The target is ZapA, a cell division protein from Helicobacter. The binding site is a mostly helical surface with an intervening loop, where exposed leucines and isoleucines lie among charged and polar residues.

Target sequence: MAQESLEIALNGKRYTISLDPLCDEVRAELKTLFMQEVEPLTLLKLYITKAQEYALICKSLENLYKSLESADNLPQQSVQIEALGNML

Starting antibody Fv: VH: QVQLEQSGAEVKKPGSSVKVSCKASGPILSYDYFSWVRQAPGQGLEWMGRINAYYGPTNYAQKFQGRVTFTADKSTATSYMELRSLKSEDTAVYYCARAYSANELFAMSVWGLGTTVTVSS VL: DIVMTQSPLSLPVIPGEPASISCRSSQSIDENDILSDVDWYLQKPGQSPQLLIYLVSKRASGVPDRFSGSGSGTDFTLTISRVEAEDVGVYYCLQLHILLSNTFGGGTKLEIK

The predicted pose of the binder on its target:
């Protein structure tokens, strides 16, 4: 497998992002996002919106598991595992 | 360069529903939002809401809460706007829009050509 | 919900002269709140709207530098330093919040005298 990395500039400093550990969708997204220089304010807005949406998605999954648990007595661990799987 | 292609004009009766589609020319990324805006004949622009097409969360303007549903299919890069319980006042051109780049996040720098929906008996 | 009130409703201008369009919000919009923004759009006759200004004062790509935006609190202004014939259309301000609802102003029609 070819080693793949992405060079970016942020606040006048250059950084390298190693892409190999990332899934294909994230690699494609980062390449698109950094095709132009990204302003720090943009990154902060992206983080805030993704954090909010992640929290709402996790809340929806917890509610679904609670609904299924009432009907089927689902294992308690399923909610905890899903939350960890969705954090990154 | 991103382009937005919208479905064709619709004529509907009061009480029915309409579903308008909006297809982007490129893949959907986790920060891509589709915004929906309408314009009645001779009137100004009215913001209806937005959807994160990757994750699904929606934000609806208060006026449309309960009557509109946005959905998206990231595999086809398409968003849908469904407006239910149509009235004659819903006759309008319905636009989809999104940002051209992340630095314009939530700004509507790319617009579809609009879909005319006519509600009449 | 925030109401955006534009003035004037109609703005006849002579080409080459400046023009100014005002937008007043029903609630103060803190220009330093990264969650909030005011944008400006132009809809030329028969066309879809186009973005002119975002982040209160930043010109969108391809927008001539005769367009500028300013404002804070409840008062926001779009200025055209020298109006050209191609600038005719209806101008809209938009209050934007990245987590909440957005609201357009009622529009200002710019016409050549």
């Amino acid at each position: 497998m070819a080693q793949e990395s992405l060079e970016i500039a942020l606040n006048g400093k250059r950084y390298t992002i190693s892409l190999d550990p990332l899934c294909d969708e994230v690699r494609a997204e980062l390449k698109t996002l950094f095709m132009q220089e990204v302003e720090p304010l943009t990154l902060l807005k992206l983080y805030i919106t993704k954090a909010q949406e992640y929290a709402l998605i996790c809340k929806s999954l917890e509610n679904l598991y609670k609904s299924l648990e009432s009907a089927d007595n689902l294992p308690q661990q399923s909610v905890q595992i899903e939350a960890l799987g969705n954090m990154l | 360069q991103v382009q937005l292609e919208q479905s064709g004009a619709e004529v509907k009766k009061p009480g029915s529903s309409v579903k308008v589609s909006c297809k982007a020319s490129g893949p959907i990324l986790s920060y891509d939002y589709f915004s929906w805006v309408r314009q009645a004949p001779g009137q100004g622009l009215e913001w209806m809401g937005r959807i994160n097409a990757y994750y699904g969360p929606t934000n609806y303007a208060q006026k449309f809460q309960g009557r509109v549903t946005f959905t998206a299919d990231k595999s086809t890069a398409t968003s849908y706007m469904e407006l239910r319980s149509l009235k004659s006042e819903d006759t309008a051109v319905y636009y989809c829009a999104r940002a051209y780049s992340a630095n314009e996040l939530f700004a509507m720098s790319v617009w579809g050509l609009g879909t005319t929906v006519t509600v009449s008996s | 919900d925030i109401v955006m009130t534009q003035s004037p409703l109609s703005l006849p201008v002579i080409p080459g002269e400046p023009a100014s369009i005002s937008c007043r919000s029903s609630q103060s919009i803190d220009e330093n709140d990264i969650l909030s923004d005011v944008d400006w759009y132009l809809q030329k006759p028969g066309q879809s709207p186009q973005l002119l200004i975002y982040l209160v004062s930043k010109r969108a790509s391809g927008v001539p530098d005769r367009f500028s935006g300013s404002g804070s609190g409840t008062d926001f202004t779009l200025t055209i330093s020298r109006v050209e014939a191609e600038d005719v259309g209806v101008y809209y301000c938009l209050q934007l919040h990245i987590l909440l609802s957005n609201t357009f102003g009622g529009g200002t029609k710019l016409e050549i005298k």

None of these antibodies has been made or assayed; all structures and binding effects are predictions. Antibody residues carry H: for the heavy chain or L: for the light, and target residues have no prefix. Numbering is sequential along each chain.

At the start, CDR-H1 lies against Glu29, Thr32 and Leu33, CDR-H2 reaches Glu53, and CDR-H3 spans from the target's loop to Thr49. The light chain covers a hydrophobic patch of Leu41, Leu44 and Ile48. Each round mutates the incumbent, the best design so far, and is judged against it.

## Round 1: H:Y33L and H:A102S

H:Tyr33 in CDR-H1 hydrogen-bonds to Glu53, while H:Ala102 in CDR-H3 grazes Leu33 and Thr42. The variant scores about level with the incumbent, which stays. Leucine makes no lasting contact, but serine bonds to the Leu33 backbone, so gain and loss may cancel.

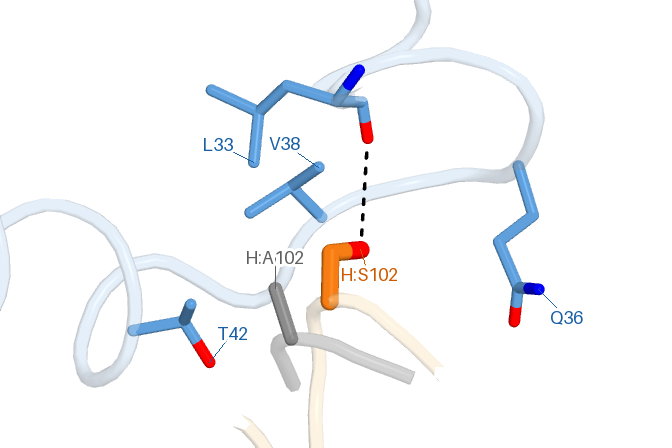
H:A102S beside Leu33 and Thr42, with the old side chain gray, the new one orange and target residues blue. Only one of the repeated predictions is pictured each time, with dashes for its possible hydrogen bonds; the text follows the consensus of the predictions, so the two can differ.

## Round 2: H:L29H and H:A53P

H:Leu29 in CDR-H1 rests on Thr32; H:Ala53 in CDR-H2 has no regular partner on the target. The pair is predicted to bind better and is carried forward. Histidine lies against Glu29 and Thr32 and hydrogen-bonds to the latter, while H:Tyr55 gains contact with Glu53. A polar ring may suit this polar spot, although the proline, itself without steady contact, could help by shaping its loop.

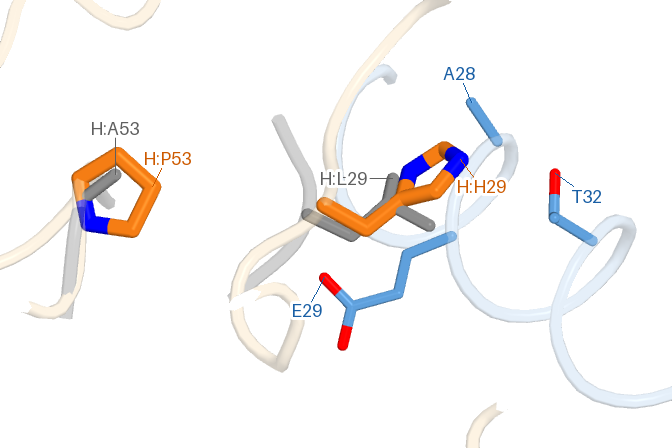
H:L29H and H:A53P, shown with Ala28, Glu29 and Thr32.

## Round 3: H:H29L and H:Y31F

H:His29 touches Glu29 and bonds to Thr32, and nearby H:Tyr31 lies across Glu29, Leu33 and Leu46. This variant scores below the incumbent and is dropped. Both replacements keep the packing, but the Thr32 bond and the H:Tyr55 contact with Glu53 disappear. Those losses may be responsible, though the missing tyrosine hydroxyl cannot be excluded.

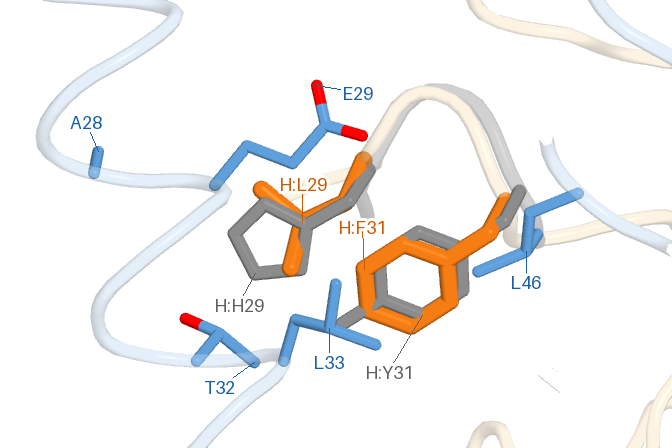
H:H29L and H:Y31F among Glu29, Thr32, Leu33 and Leu46.

## Round 4: H:Y31P and L:I34V

H:Tyr31 covers Glu29, Leu33 and Leu46, and L:Ile34 in CDR-L1 sits on Leu41, Leu44 and Ile48. Predicted binding is little changed, and the incumbent remains. Proline keeps only Leu46, valine exchanges Ile48 for Lys45, and H:His29 lets go of Glu29 and Thr32. The contacts do not explain why these losses are tolerated.

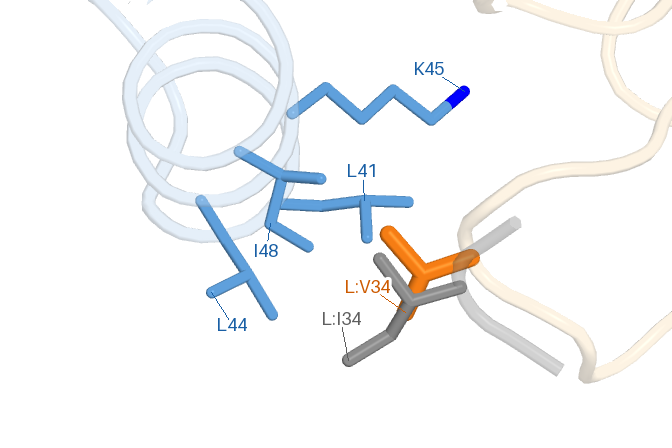
L:I34V with Leu41, Leu44, Lys45 and Ile48.

## Round 5: H:N103Y and L:I34W

H:Asn103 in CDR-H3 hydrogen-bonds to Thr42 and the backbone of Glu37 and Glu39. L:Ile34 occupies the hydrophobic patch. By the model, the variant is far less likely to bind, and it is discarded. It cannot be placed reliably on the target. Large rings may crowd sites fitted to smaller residues, and tyrosine cannot copy an amide's bonding pattern, but either mutation could be responsible.

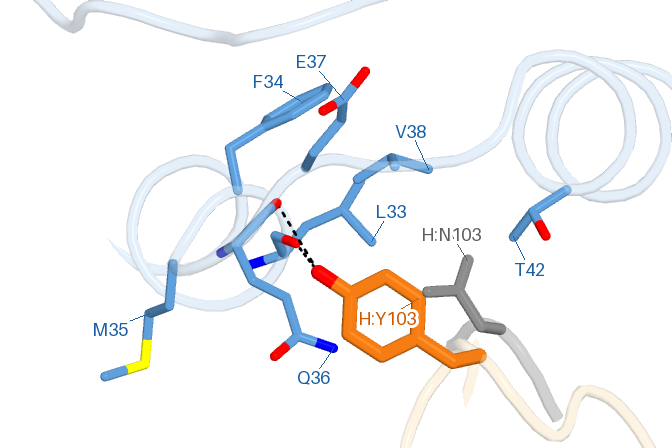
H:N103Y near Gln36, Glu37, Val38 and Thr42.

## Round 6: H:S30R and H:N52L

H:Ser30 in CDR-H1 hydrogen-bonds to Glu29 and Lys50, also holding Glu29 through its backbone. H:Asn52 in CDR-H2 bonds to Glu53. The pair is predicted to bind worse and is not kept. Arginine lies against Glu25 and Glu29 without a salt bridge, leucine only brushes Glu53, and neighboring CDR-H1 contacts are lost. The missing hydrogen bonds are the likely cost.

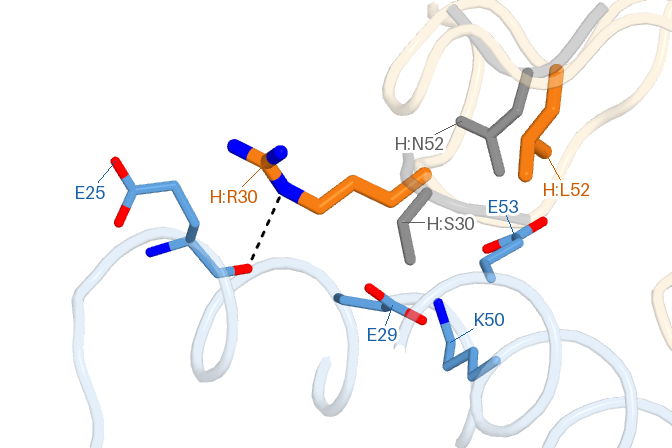
H:S30R and H:N52L with Glu25, Glu29, Lys50 and Glu53.

## Round 7: H:P57L and H:S101P

H:Pro57 in CDR-H2 makes no consistent contact, and H:Ser101 in CDR-H3 skims Gln36. The variant scores above the incumbent and replaces it. Leucine packs against Glu53, while the new proline just reaches Thr32. H:Phe106 gains Lys45, and H:Tyr33 loses its packing against Glu53. Added surface at H:Leu57, a stiffer CDR-H3, or both could account for the gain.

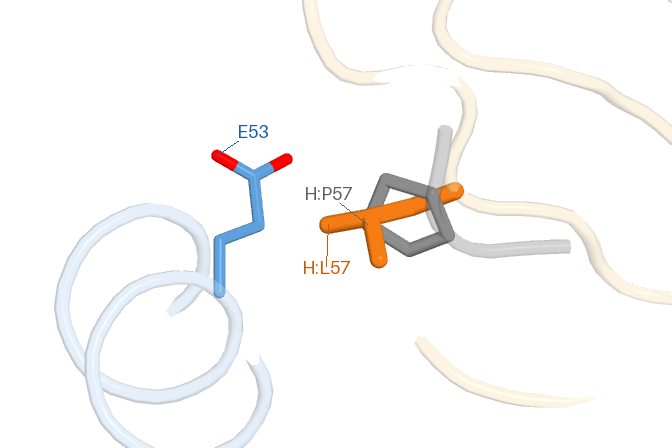
H:P57L next to Glu53.

## Round 8: H:S30T and L:L99N

H:Ser30 bonds to Glu29 and Lys50, and L:Leu99 in CDR-L3 rests against Gln52. The model finds this variant less likely to bind, so it is set aside. Threonine preserves the hydrogen bonds, but H:His29 loses a contact with Ala28, and asparagine scarcely reaches Gln52. Reduced CDR-L3 packing or a nudge from threonine's extra methyl group may be the cause.

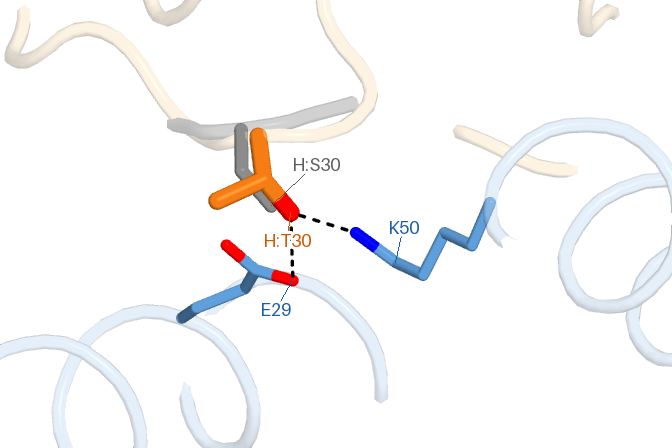
H:S30T with Glu29 and Lys50.

## Round 9: H:S30N and H:Y55E

H:Ser30, the partner of Glu29 and Lys50, now changes along with H:Tyr55, which covers Glu53 and Ile57 from CDR-H2. The result scores below the incumbent and is dropped. Asparagine bonds to Lys50 but no longer to Glu29. Glutamate keeps Ile57 but brings a negative charge close to Glu53. Both the lost bonds and the repulsion are plausible penalties.

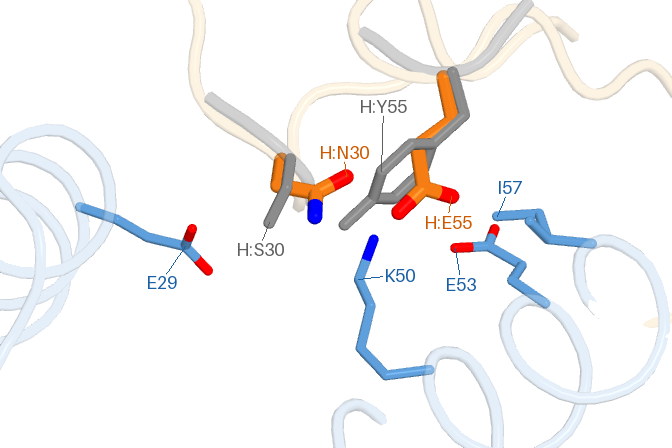
H:S30N and H:Y55E with Glu29, Lys50, Glu53 and Ile57.

## Round 10: L:L55F and L:L99I

L:Leu55 in CDR-L2 grazes Lys45, and L:Leu99 contacts Gln52. The variant is predicted to bind about as well as the incumbent, which stays. Phenylalanine reaches Leu41 and Lys45, and isoleucine retains Gln52. The extra packing appears to add little.

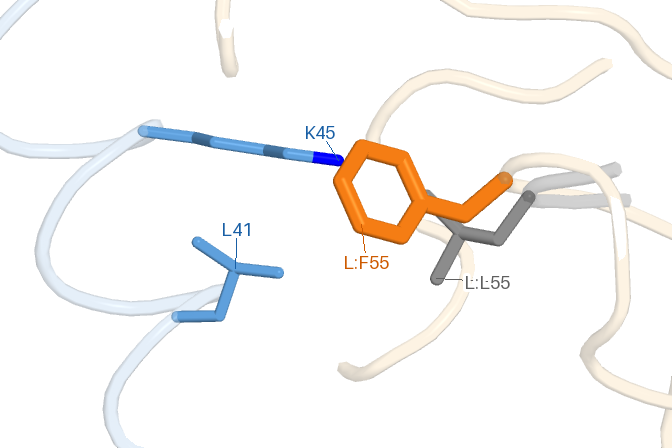
L:L55F beside Leu41 and Lys45.

## Round 11: L:L55W and L:L99V

The same leucines, near Lys45 and on Gln52, become tryptophan and valine. The variant scores alongside the incumbent and is not adopted. Tryptophan spreads over Glu39, Leu41, Thr42 and Lys45, valine keeps Gln52, and CDR-H3 gains some packing. Touching more of the target need not improve the prediction.

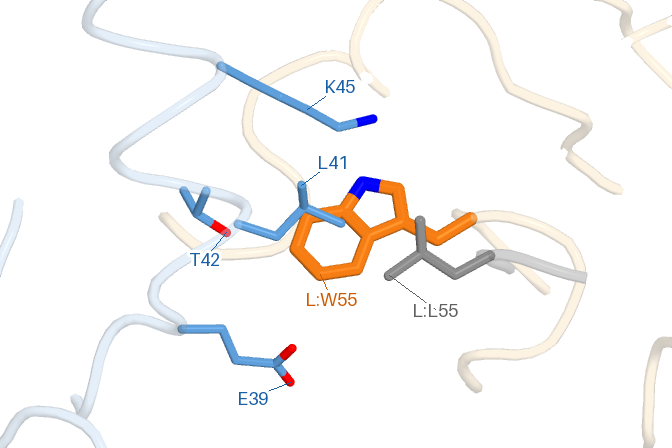
L:L55W with Glu39, Leu41, Thr42 and Lys45.

## Round 12: H:Y33K and H:Y55H

H:Tyr33 hydrogen-bonds to Glu53, and H:Tyr55 lies over Glu53 and Ile57. By the model, the variant is more likely to bind, and it becomes the incumbent. Lysine forms a salt bridge with Glu53, while histidine keeps the packing and adds a hydrogen bond to the same glutamate. H:Ala102 also settles against Leu33. Better partners for the Glu53 carboxylate probably explain the gain, though the mutations' shares cannot be separated.

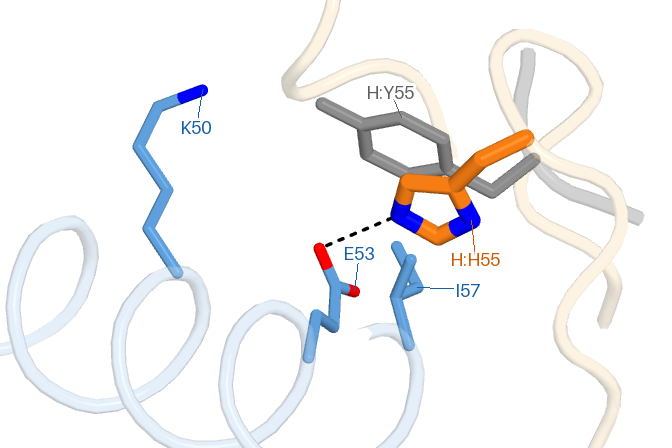
H:Y55H near Lys50, Glu53 and Ile57.

## Round 13: H:Y31D and H:N52Y

H:Tyr31 spans Glu29, Leu33 and Leu46, whereas H:Asn52 by now only brushes Glu53. The pair is predicted to bind far worse and is rejected. No dependable structure of the complex emerges. Aspartate would put a negative charge beside Glu29 and the leucines, and tyrosine might crowd the residues around Glu53.

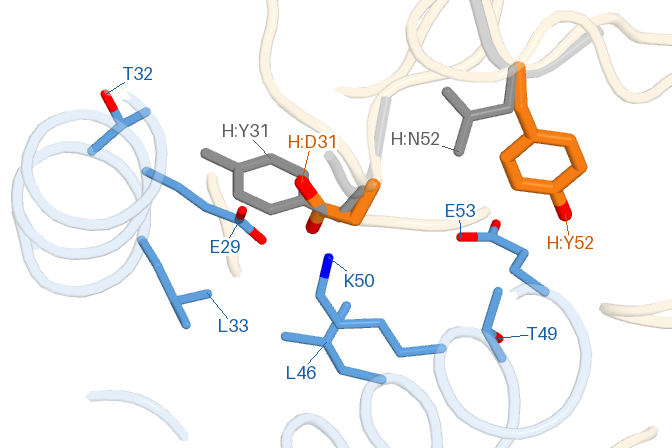
H:Y31D and H:N52Y with Glu29, Leu33, Leu46 and Glu53.

## Round 14: H:L105I and L:L55E

H:Leu105 in CDR-H3 sits on Leu46, and L:Leu55 lightly touches Lys45. Predicted binding hardly moves, leaving the incumbent in place. Isoleucine keeps Leu46. The new glutamate and L:Asp37 form salt bridges with Lys45, but the glutamate also approaches Glu39, so repulsion may offset attraction.

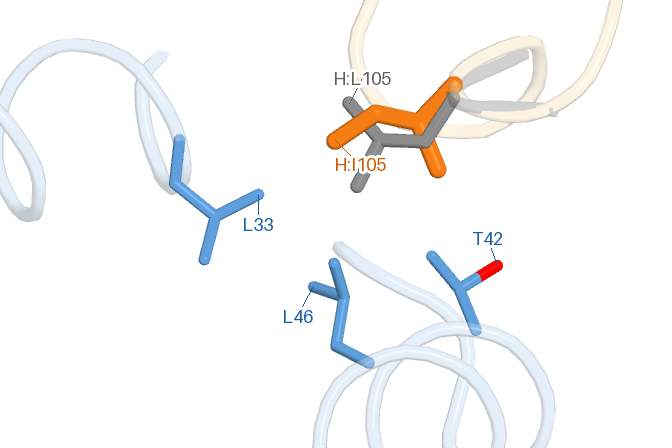
H:L105I with Leu33, Thr42 and Leu46.

## Round 15: H:S30I and H:L57Y

H:Ser30 bonds to Glu29 and Lys50, and H:Leu57 covers Glu53 and Ile57. The variant scores far below the incumbent and is discarded. Isoleucine touches Glu29 without any hydrogen bond, and tyrosine trades Ile57 for Leu56. CDR-H3 loses packing on Leu33 and Leu46 while gaining some on Thr42. Loss of the serine's bonds is a likely contributor, although the bulkier H:Tyr57 may share the blame.

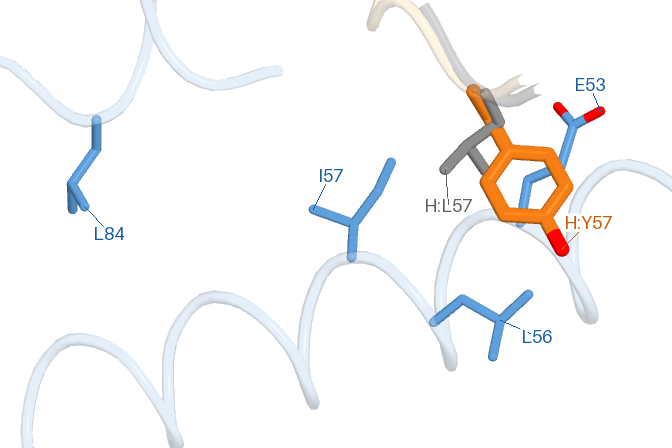
H:L57Y near Glu53, Leu56 and Ile57.

## Round 16: H:Y31F and L:L100G

H:Tyr31 contacts Glu29, Leu33 and Leu46; L:Leu100 in CDR-L3 has no lasting target contact. The model finds the variant about equally likely to bind, and the incumbent stays. Phenylalanine keeps Glu29 and Leu33, and glycine adds no contact. The tyrosine hydroxyl seems dispensable, which points tentatively to H:H29L as the cost in round 3.

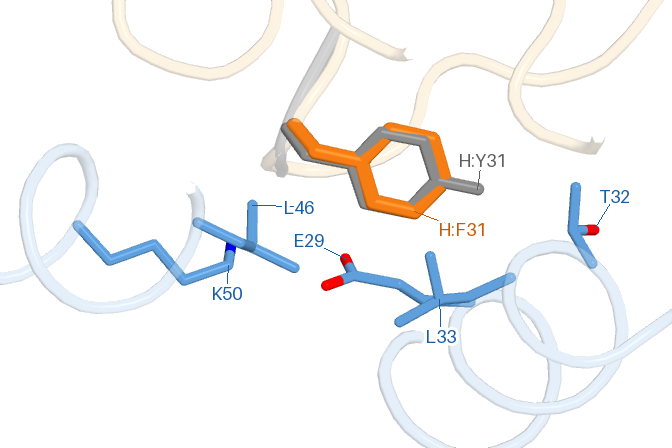
H:Y31F with Glu29, Leu33 and Leu46.

## Round 17: H:H29L and L:L99Y

H:His29 lies against Ala28, Glu29 and Thr32, bonding to the last. L:Leu99 now contacts both Thr49 and Gln52. The variant scores roughly even with the incumbent and is not kept. Leucine gives up Ala28 and the Thr32 bond, while tyrosine adds hydrogen bonds to Glu53 and the Thr49 backbone. A light-chain gain may be masking a heavy-chain loss.

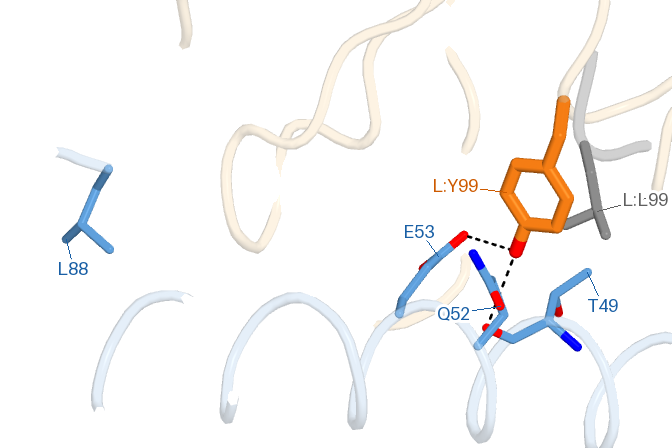
L:L99Y beside Thr49, Gln52 and Glu53.

## Round 18: H:Y31H and L:I98E

H:Tyr31 rests on Glu29, Leu33 and Leu46, and L:Ile98 in CDR-L3 on Lys45. The variant is predicted to bind worse, so the incumbent stands. Histidine bonds to Glu29 but loses Leu33. Glutamate forms no salt bridge with Lys45 and merely skims Thr49. Lost hydrophobic packing at either position may outweigh the new bond.

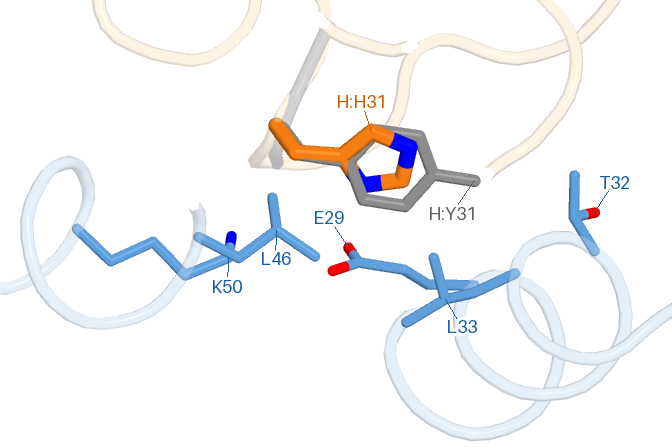
H:Y31H among Glu29, Leu33 and Leu46.

## The resulting design

The best design is the incumbent from round 12, carrying H:L29H, H:Y33K, H:A53P, H:Y55H, H:P57L and H:S101P. It scores far above the start, although its predicted interface is only moderately confident.

Final sequence: VH: QVQLEQSGAEVKKPGSSVKVSCKASGPIHSYDKFSWVRQAPGQGLEWMGRINPYHGLTNYAQKFQGRVTFTADKSTATSYMELRSLKSEDTAVYYCARAYPANELFAMSVWGLGTTVTVSS VL: DIVMTQSPLSLPVIPGEPASISCRSSQSIDENDILSDVDWYLQKPGQSPQLLIYLVSKRASGVPDRFSGSGSGTDFTLTISRVEAEDVGVYYCLQLHILLSNTFGGGTKLEIK

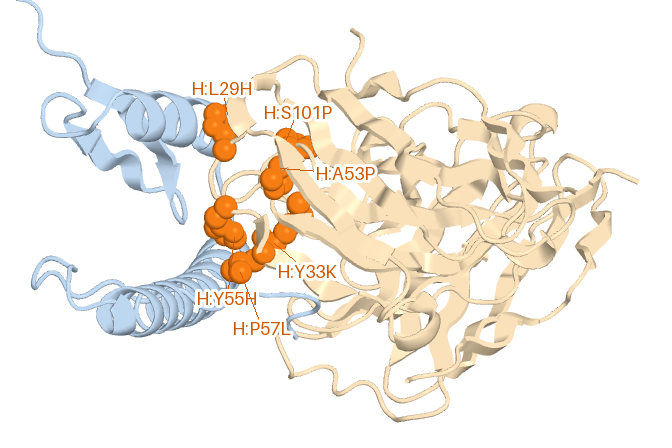
The final complex, with ZapA pale blue, the antibody pale orange and side chains that differ from the start as orange spheres.

The predictions favor well-placed polar partners at both ends of the site. At one end, a small hydroxyl side chain, H:Ser30, bonds to Glu29 and Lys50, and H:His29 bonds to Thr32. Every variant that replaces this serine scores lower, though each carries another mutation. At the other end, Glu53 is met by a positive charge at H:Lys33, a hydrogen-bonding ring at H:His55 and aliphatic packing from H:Leu57. The amide of H:Asn103 holds the target's loop, while H:Lys74 and L:Lys58 pair with Glu25 and Glu39, respectively.

Across the middle, the favored design is hydrophobic: H:Tyr31 and H:Leu105 meet Leu46, L:Ile34 covers Leu41, Leu44 and Ile48, and L:Ile98 and L:Leu99 lie along Lys45 and Gln52. Modest nonpolar substitutions are generally tolerated here, and L:Leu55 accepts varied side chains without clear gain.

Because the mutations come in pairs, individual penalties remain inferences. The predictions argue against acidic residues in place of H:Tyr31 or H:His55, polar replacements that pull CDR-L3 away from the target, large rings replacing H:Asn103 and L:Ile34 together, and anything that breaks the hydrogen bonds of H:Ser30.